The starting design was an 86-residue helical minibinder against an anti-sigma factor antagonist from Victivallis, possibly one domain of that protein.

Target sequence: MELDFKSENGVTVLTMSGRLDSATSGPAEQKISEELSRGGSWIVLMRDLEYVSSAGLRVFLLMAKRLRAAGGKLALAEPAPGVREVLDISGFSTIFTICGDLNDARTALQ

Starting binder sequence: NNLSEEEIEEIKKRLLEAMEEALEKLSPESHKLIDIVYELFEWILEEAGDIYSKEDFEKYIELFKEGDLEALQEATIEMNEKFIRN

Here is the predicted structure of the unmutated complex.
Amino acid sequence: MELDFKSENGVTVLTMSGRLDSATSGPAEQKISEELSRGGSWIVLMRDLEYVSSAGLRVFLLMAKRLRAAGGKLALAEPAPGVREVLDISGFSTIFTICGDLNDARTALQ
Amino acid sequence: NNLSEEEIEEIKKRLLEAMEEALEKLSPESHKLIDIVYELFEWILEEAGDIYSKEDFEKYIELFKEGDLEALQEATIEMNEKFIRN
């Protein structure tokens, strides 16, 4: 599981690569929590995210809660079909902004 | 409104039993949904049980027993939104 953080103009794009599961979600949550000090709004770019378990879904809920408390927003971008199915099942498609590409996610956060 | 450790453990046991009953009587294509929503609710109970009532979890347990997948998904959305808001 690899995490890459790039911030520009009050928006952080977190690129997640690999698998977000019970083995990787704890370390990922810890790293993301450290980076939330960047402030602003975030986009999770899921282009290279191969798999998300229920343990991985917790990470997104925690991000959303902390960003909302700080006045920021969260969008999810470019989920692969398998990941999108997990997001749909969990009701995340109703809760989160989910976009088919990064540029749409940037527009949605304006 | 805070759940005691004993109440949490009792609710966890009942939730697991209801989930297992749902898996036994519902078709395999429903199992992914059942697994995902069960694990989210179990985690929310441990992580933030104090913002929810015992009645909230009892309703979810009953929905599992009934096997009402649409209602389970709706309940999951509501609990997730409450978690984010609080």

The binder sat with its second and fourth helices against a mostly helical patch of the target. Helix 2 ran from target Ile89 past Ser54 to Arg58 and Leu62, while helix 4 crossed target Leu61 and Ile95 and ended beside Arg68. All structures and binding changes here were computed from predicted interfaces, not measured. Each trial made substitutions in the template, the best binder up to that point.

## Trial 1: positions 33 and 60

Leu33 to Met was paired with Tyr60 to Leu. Leu33 had rested against target Ile89, while Tyr60, in helix 3, had no consistent target contact. The pair made predicted binding stronger and became the template. Met33 still met Ile89 and Leu60 stayed clear. Binder Asn80 lost its hydrogen bond to the target Ser90 backbone, so the contacts did not explain the gain.

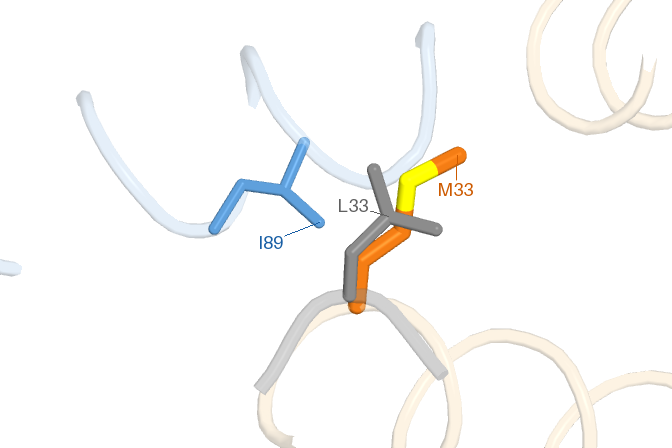
Leu33 to Met beside target Ile89, with the old side chain gray, the new one orange and target residues blue. Dashes in these pictures mark polar contacts in a single prediction; the text counts only contacts that most of the models share.

## Trial 2: positions 32 and 76

Lys32 to Val came with Thr76 to Tyr. Lys32 had formed a salt bridge with target Glu85 and touched Ile89; Thr76 had grazed target Ser90. The mutant was expected to bind far less avidly than the template. Val32 kept Ile89 but lost the salt bridge, Tyr76 pressed against Ser90, and binder Gln73 lost its hydrogen bond to the target Asp88 backbone. Lost charge pairing or crowding by the ring could have been responsible.

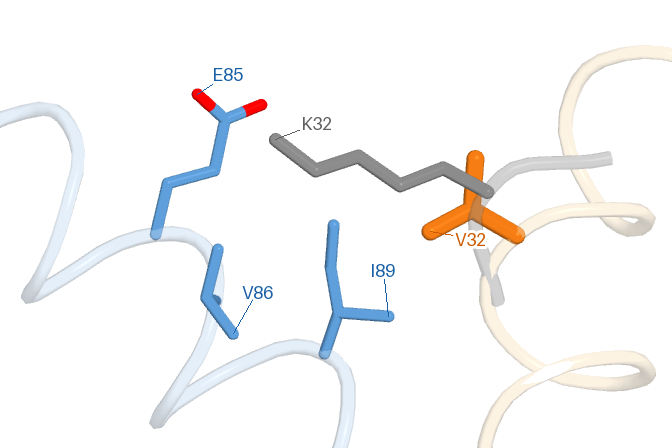
Lys32 to Val, with target Glu85, Val86 and Ile89.

## Trial 3: position 57

Phe57 to Leu changed a helix 3 residue with no lasting target contact. It likely left complex formation unaffected, and the template stood. The leucine also stayed off the interface.

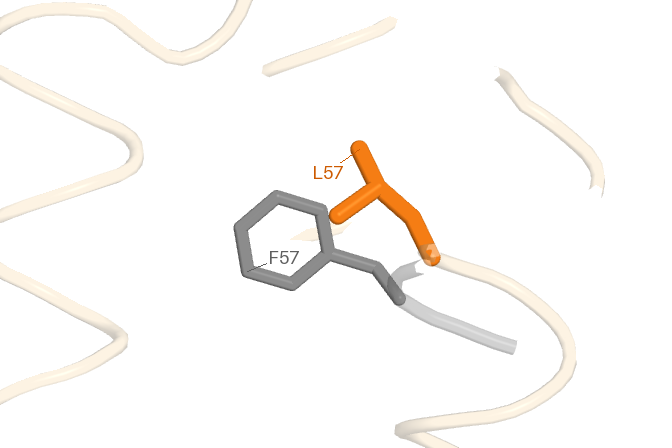
Phe57 to Leu, with no target residue near enough to draw.

## Trial 4: positions 33, 36 and 80

Met33 to Phe, Ile36 to His and Asn80 to Ser were combined. Met33 and Ile36 had both touched target Ile89, and Asn80 had lain against target Leu61 and Ile95. The set made modelled binding weaker. Phe33 held Ile89, but His36 left it to hydrogen-bond with target Ser54, and Ser80 only brushed its neighbors. The new polar contact may not have repaid the thinner hydrophobic cover.

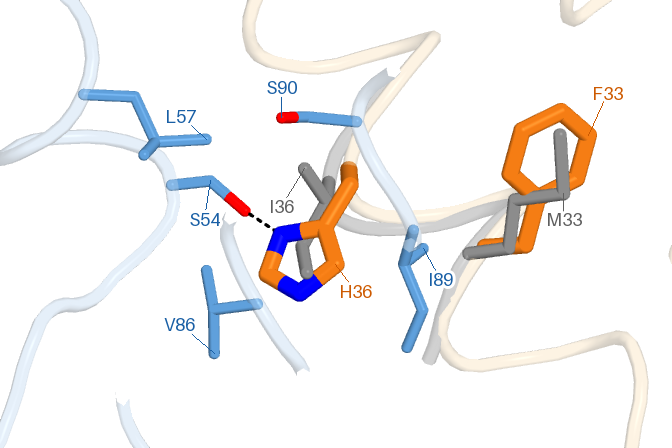
Ile36 to His and Met33 to Phe, with target Ser54, Leu57, Val86, Ile89 and Ser90.

## Trial 5: positions 76 and 83

Thr76 to Tyr was joined by Phe83 to Tyr. Thr76 had skimmed target Ser90, and Phe83 had covered target Leu61, Leu62 and Lys65. The mutant was predicted to bind far less avidly than the template. Tyr83 lost Leu62, and Tyr76 again pressed on Ser90. As in trial 2, the salt bridge from binder Lys32 and the bond from binder Gln73 to target Asp88 disappeared. This cast suspicion on Tyr76, though it was never tried alone.

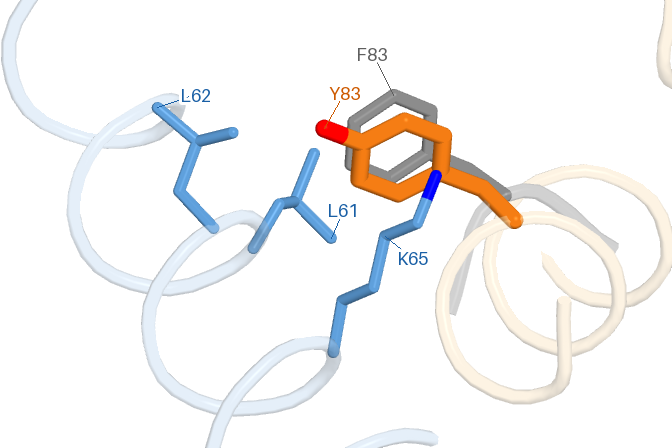
Phe83 to Tyr, with target Leu61, Leu62 and Lys65.

## Trial 6: positions 14 and 52

Arg14 to Lys, in helix 1, accompanied Tyr52 to Phe, in a loop. Neither original residue had engaged the target. The pair likely left complex formation unaffected and was not kept. Both conservative replacements remained outside the interface.

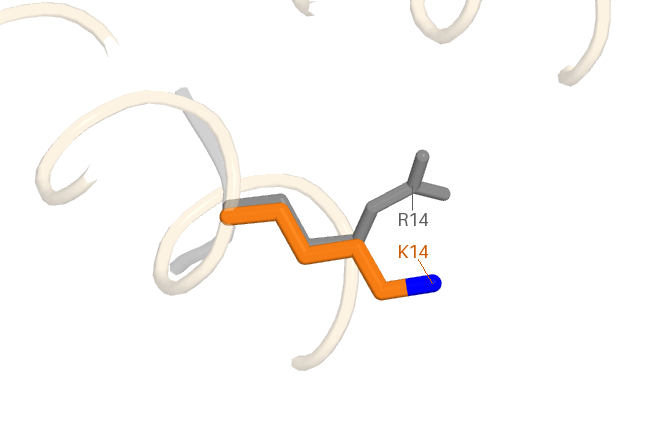
Arg14 to Lys, with no target residue in range.

## Trial 7: positions 85 and 86

Arg85 to Asp and Asn86 to Tyr altered the binder's C-terminus, where Arg85 had leaned on target Arg68 and Asn86 had grazed target Lys65. They made computed binding weaker. Yet Asp85 formed a salt bridge with Arg68, and Tyr86 made a backbone hydrogen bond to Lys65. These favorable-looking contacts left the loss unexplained.

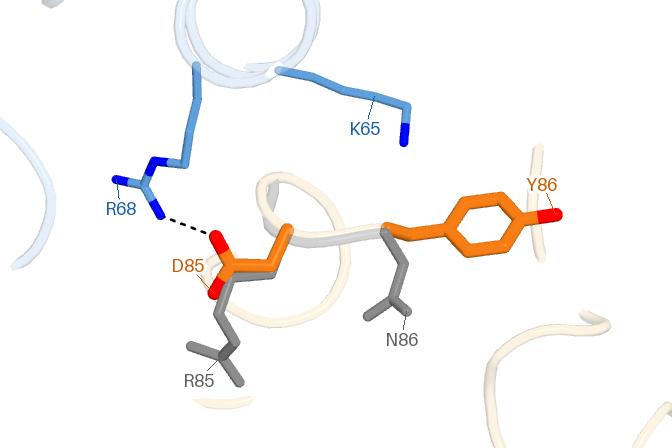
Arg85 to Asp and Asn86 to Tyr, with target Lys65 and Arg68.

## Trial 8: position 51

Ile51 to Ala trimmed a loop residue with no regular target contact. The mutant was expected to bind much as the template did, and was set aside. Ala51 was likewise clear of the target.

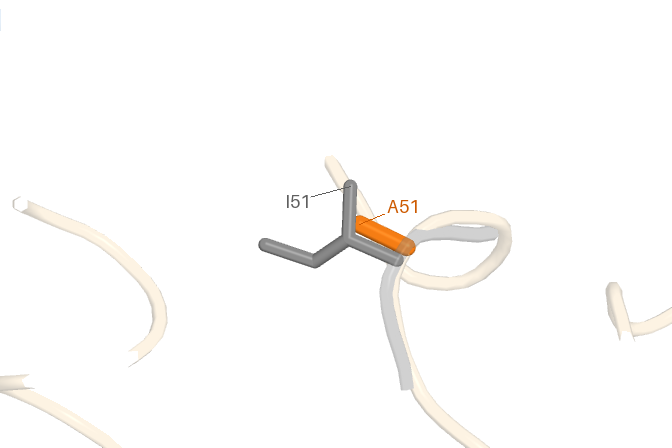
Ile51 to Ala, with no target residue close enough to show.

## Trial 9: positions 33, 39 and 40

Met33 to Asp, Glu39 to Asp and Leu40 to Met all lay in helix 2. Met33 had touched target Ile89, Glu39 had hydrogen-bonded to target Ser54, and Leu40 had only brushed the surface around target Leu61. The set likely disfavored complex formation. Asp39 kept its bond and Met40 reached target Leu57 and Ser90, but binder Lys32 lost target Glu85 and Ile89. Asp33 placed a charge against the nonpolar Ile89, a plausible cost.

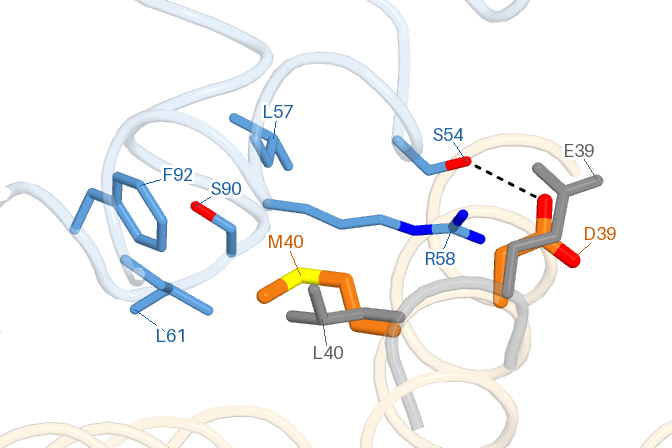
Leu40 to Met and Glu39 to Asp, with target Ser54, Leu57, Arg58, Leu61, Ser90 and Phe92.

## Trial 10: positions 33, 83 and 84

Met33 to Lys, Phe83 to Met and Ile84 to Lys were made together. Met33 had met target Ile89; Phe83 had covered target Leu61, Leu62 and Lys65; and Ile84 had nestled against target Leu61, Ala64 and Arg68. The set made predicted binding far weaker, and the variant could not be placed reliably on the target. Lysines at hydrophobic contacts, one near the positive Arg68, were a possible cause.

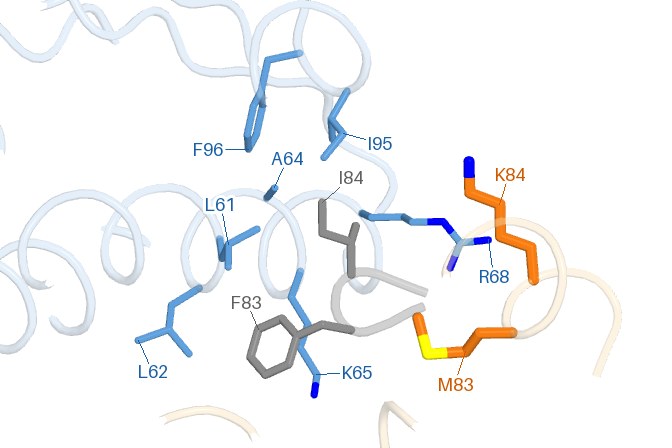
Ile84 to Lys and Phe83 to Met laid onto the template's pose, with target residues including Leu61, Lys65 and Arg68.

## Trial 11: position 84

Ile84 to Ala shortened the side chain lying against target Leu61, Ala64 and Arg68. The mutant was predicted to bind far less avidly than the template. Ala84 lost Leu61 and only skimmed target Ala64, Lys65 and Arg68, while binder Ile77 lost target Ile95. Isoleucine's nonpolar bulk appeared to anchor this end of helix 4.

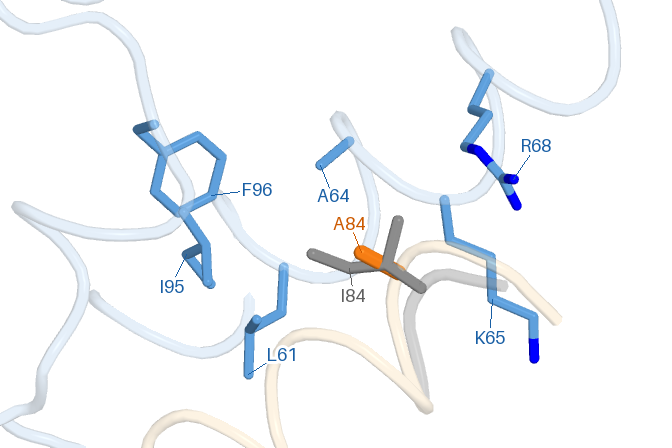
Ile84 to Ala, with target Leu61, Ala64, Lys65, Arg68, Ile95 and Phe96.

## Trial 12: position 39

Glu39 to Asp, now alone, shortened the hydrogen-bond partner of target Ser54. It likely left complex formation unaffected, and Glu39 stayed. Aspartate made the same bond, which pointed to the other substitutions as the source of the loss in trial 9.

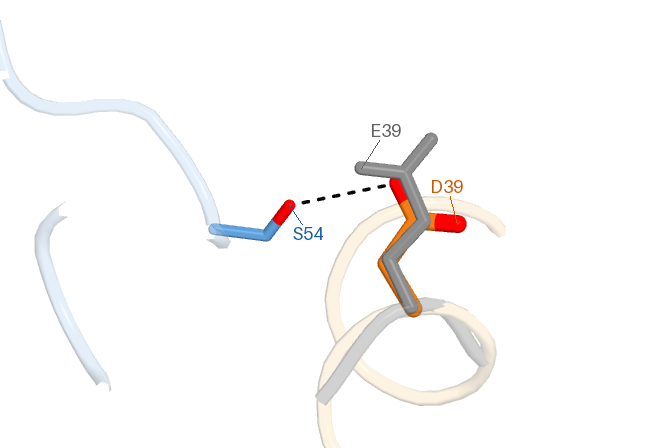
Glu39 to Asp beside target Ser54.

## Trial 13: positions 35, 80 and 81

Asp35 to Lys, Asn80 to Gln and Glu81 to Arg were combined. Asp35 had been off the interface, Asn80 had touched target Leu61 and Ile95, and Glu81 had grazed Ile95. The set made modelled binding stronger and became the template. Gln80 added target Phe92 and restored the hydrogen bond to the target Ser90 backbone. Lys35 stayed clear and Arg81 merely brushed target Thr94. Glutamine's longer reach may have helped, but the accompanying charge reversals could also have contributed.

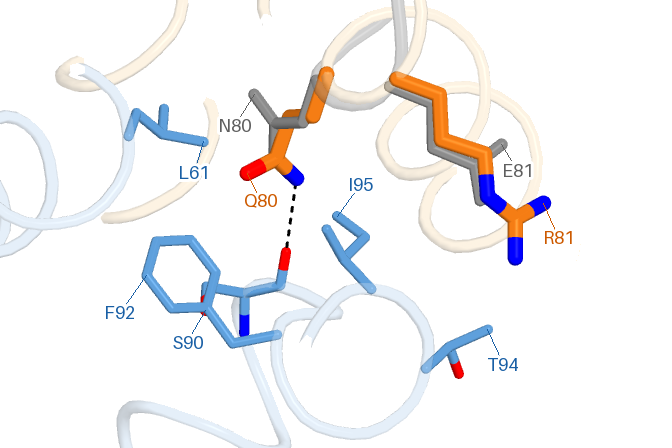
Asn80 to Gln and Glu81 to Arg, with target Leu61, Ser90, Phe92, Thr94 and Ile95.

## Trial 14: position 43

Trp43 to Lys replaced a ring that had lain across target Arg58 and Leu62. The mutant was expected to bind about as avidly as the template, and was not adopted. Lys43 met target Ala55 instead. Binder Glu39 lost target Ser54, but binder Ile36 picked up Ser54 and Val86, and binder Leu40 reached target Leu57. These shifts along helix 2 may have offset the missing ring.

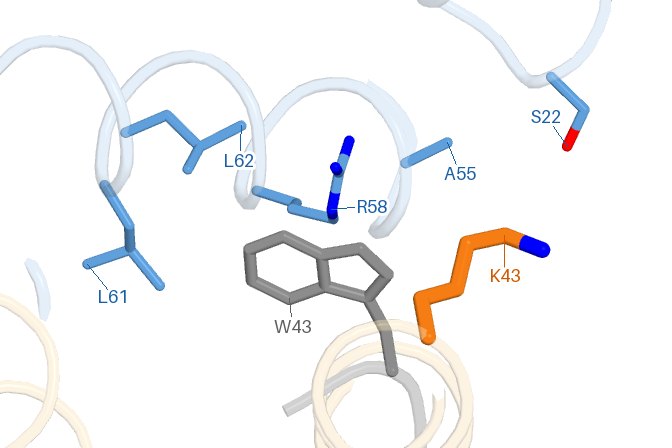
Trp43 to Lys, with target Ser22, Ala55, Arg58, Leu61 and Leu62.

## Trial 15: position 80

Gln80 to Tyr changed the residue that touched target Leu61, Phe92 and Ile95 and hydrogen-bonded to the Ser90 backbone. It likely favored complex formation, and it became the template. Tyr80 kept all those contacts and added target Gly91, while binder Leu40 traded target Leu61 for Leu57 and Phe92. The ring probably filled this hydrophobic site better, with its hydroxyl still able to satisfy the target backbone.

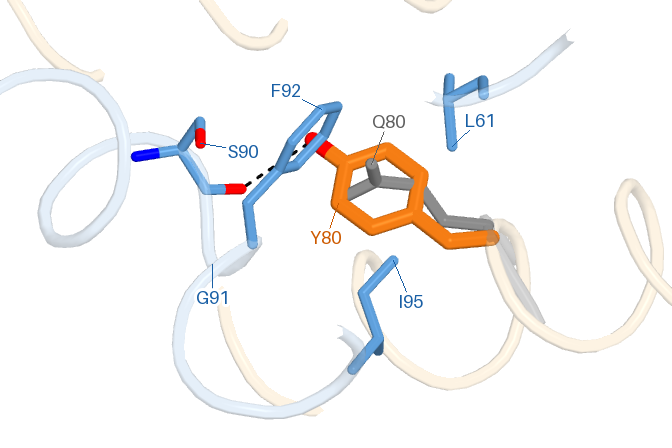
Gln80 to Tyr, with target Leu61, Ser90, Gly91, Phe92 and Ile95.

## Trial 16: positions 58, 80 and 85

Glu58 to Asp and Arg85 to Glu accompanied Tyr80 to Gln. Glu58 had been away from the target, Tyr80 had occupied the site around target Phe92, and Arg85 had lain against the like-charged target Arg68. The set made computed binding weaker. Gln80 lost target Gly91, and binder Leu40 returned to its earlier contacts. Asp58 stayed clear, and Glu85 touched Arg68 without a salt bridge. Undoing trial 15 was the simplest explanation.

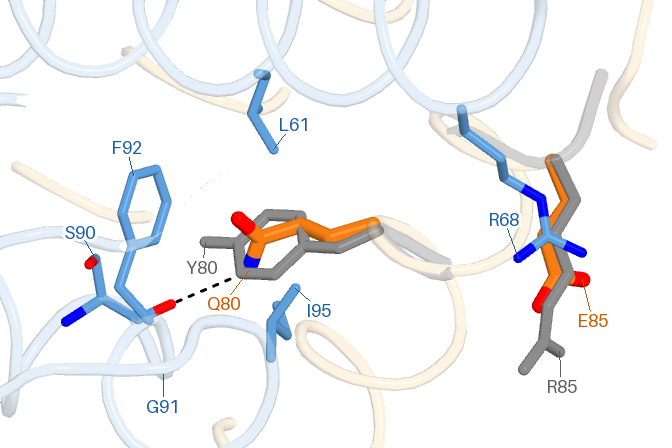
Tyr80 to Gln and Arg85 to Glu, with target Leu61, Arg68, Ser90, Gly91, Phe92 and Ile95.

## Trial 17: position 40

Leu40 to Phe enlarged the side chain resting on target Leu57 and Phe92. The mutant was predicted to bind less avidly than the template. Phe40 gave up both for target Leu61, suggesting that the rigid ring could not fit where leucine had.

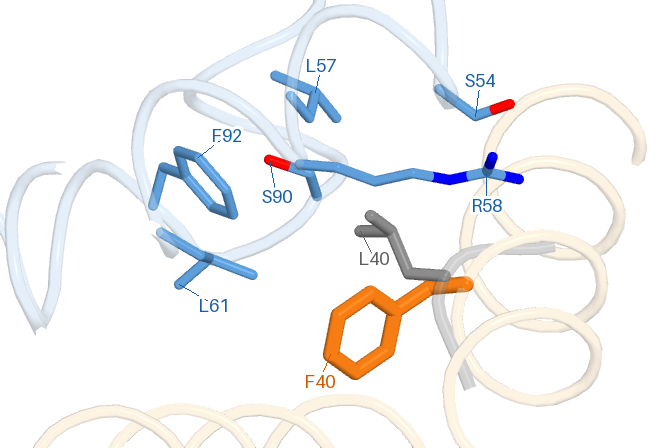
Leu40 to Phe, with target Ser54, Leu57, Arg58, Leu61, Ser90 and Phe92.

## Trial 18: positions 36, 80 and 83

Ile36 to Phe, Tyr80 to Phe and Phe83 to Leu came together. Ile36 had touched target Ile89 and Ser90, Tyr80 had bonded to the Ser90 backbone, and Phe83 had spanned target Leu61, Leu62 and Lys65. The set likely disfavored complex formation by a wide margin. Phe36 swung toward target Ser53, Ser54, Leu57 and Val86. Phe80, lacking a hydroxyl, lost the hydrogen bond, and Leu83 retained only Leu61. Binder Gln73 also lost its bond to the target Ile89 backbone. Any of these changes could have contributed.

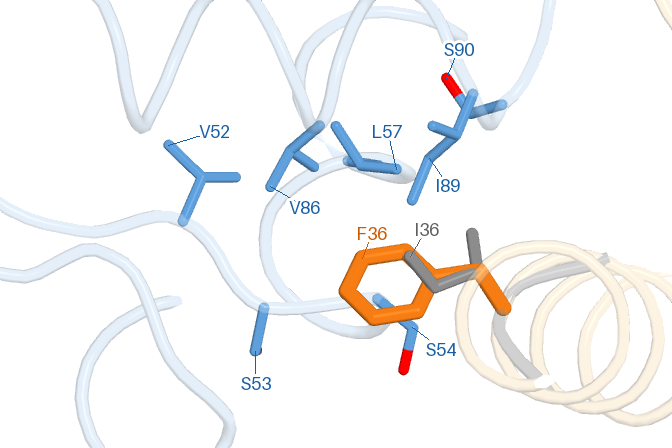
Ile36 to Phe, with target residues including Ser54, Leu57, Val86, Ile89 and Ser90.

## Trial 19: positions 40, 44 and 77

Leu40 to Val, Ile44 to Val and Ile77 to Asn were combined. Leu40 had met target Leu57 and Phe92, Ile44 had grazed target Leu61, and Ile77 had covered target Gly91, Thr94 and Ile95. The set made predicted binding weaker. Val40 made only glancing contact and Val44 fell out of reach. Asn77 kept Ile95 and hydrogen-bonded to Thr94, while binder Gln73 switched from the target's Asp88 and Ile89 backbone to that of Ser90. Reduced hydrophobic packing probably outweighed the new polar contacts.

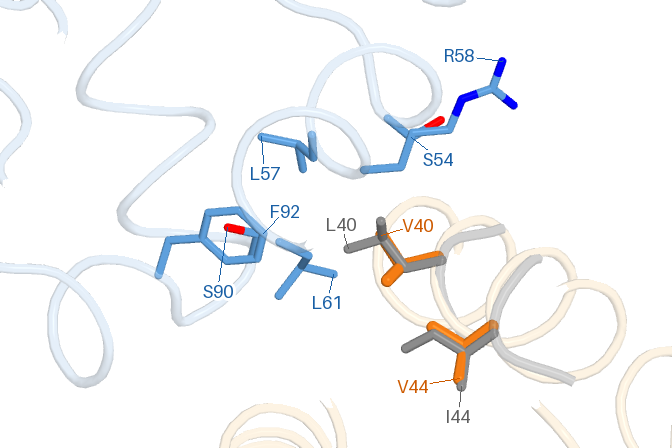
Leu40 to Val and Ile44 to Val, with target Ser54, Leu57, Arg58, Leu61, Ser90 and Phe92.

## The final design

The best design was the template from trial 15, carrying Leu33 to Met, Asp35 to Lys, Tyr60 to Leu, Asn80 to Tyr and Glu81 to Arg. It was predicted to bind far better than the start, through a confidently modelled interface.

Final binder sequence: NNLSEEEIEEIKKRLLEAMEEALEKLSPESHKMIKIVYELFEWILEEAGDIYSKEDFEKLIELFKEGDLEALQEATIEMYRKFIRN

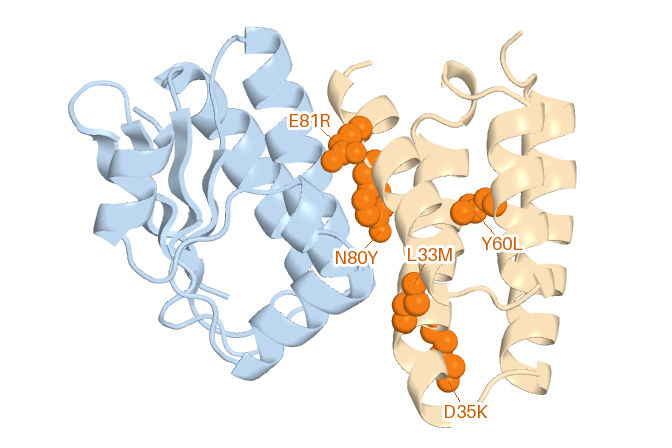
The final complex, with the target pale blue, the binder pale orange and side chains that differ from the start as orange spheres.

## What the predictions favored

The predictions favored close hydrophobic cover of target Leu57, Leu61, Ile89, Phe92 and Ile95, with hydrogen bonds to the target backbone from Asp88 to Ser90. Single substitutions gave the firmest guidance for the binder: tyrosine at 80 for a ring that could also hydrogen-bond, isoleucine at 84 for nonpolar bulk, and leucine over phenylalanine at 40. Combined substitutions argued more tentatively for keeping Met33, Ile36, Ile77 and Phe83. Binder Gln73 supplied backbone hydrogen bonds but was never varied. Binder positions 39 and 43 tolerated the changes tried, as did the noncontacting 14, 51, 52 and 57.

The predictions went against shrinking binder position 84, and against variants with a charge at 33 or 84 or a tyrosine at 76. An acid at binder position 85 brought no evident gain in either combination tried, despite facing target Arg68. New polar contacts were most promising when the hydrophobic packing around them was preserved.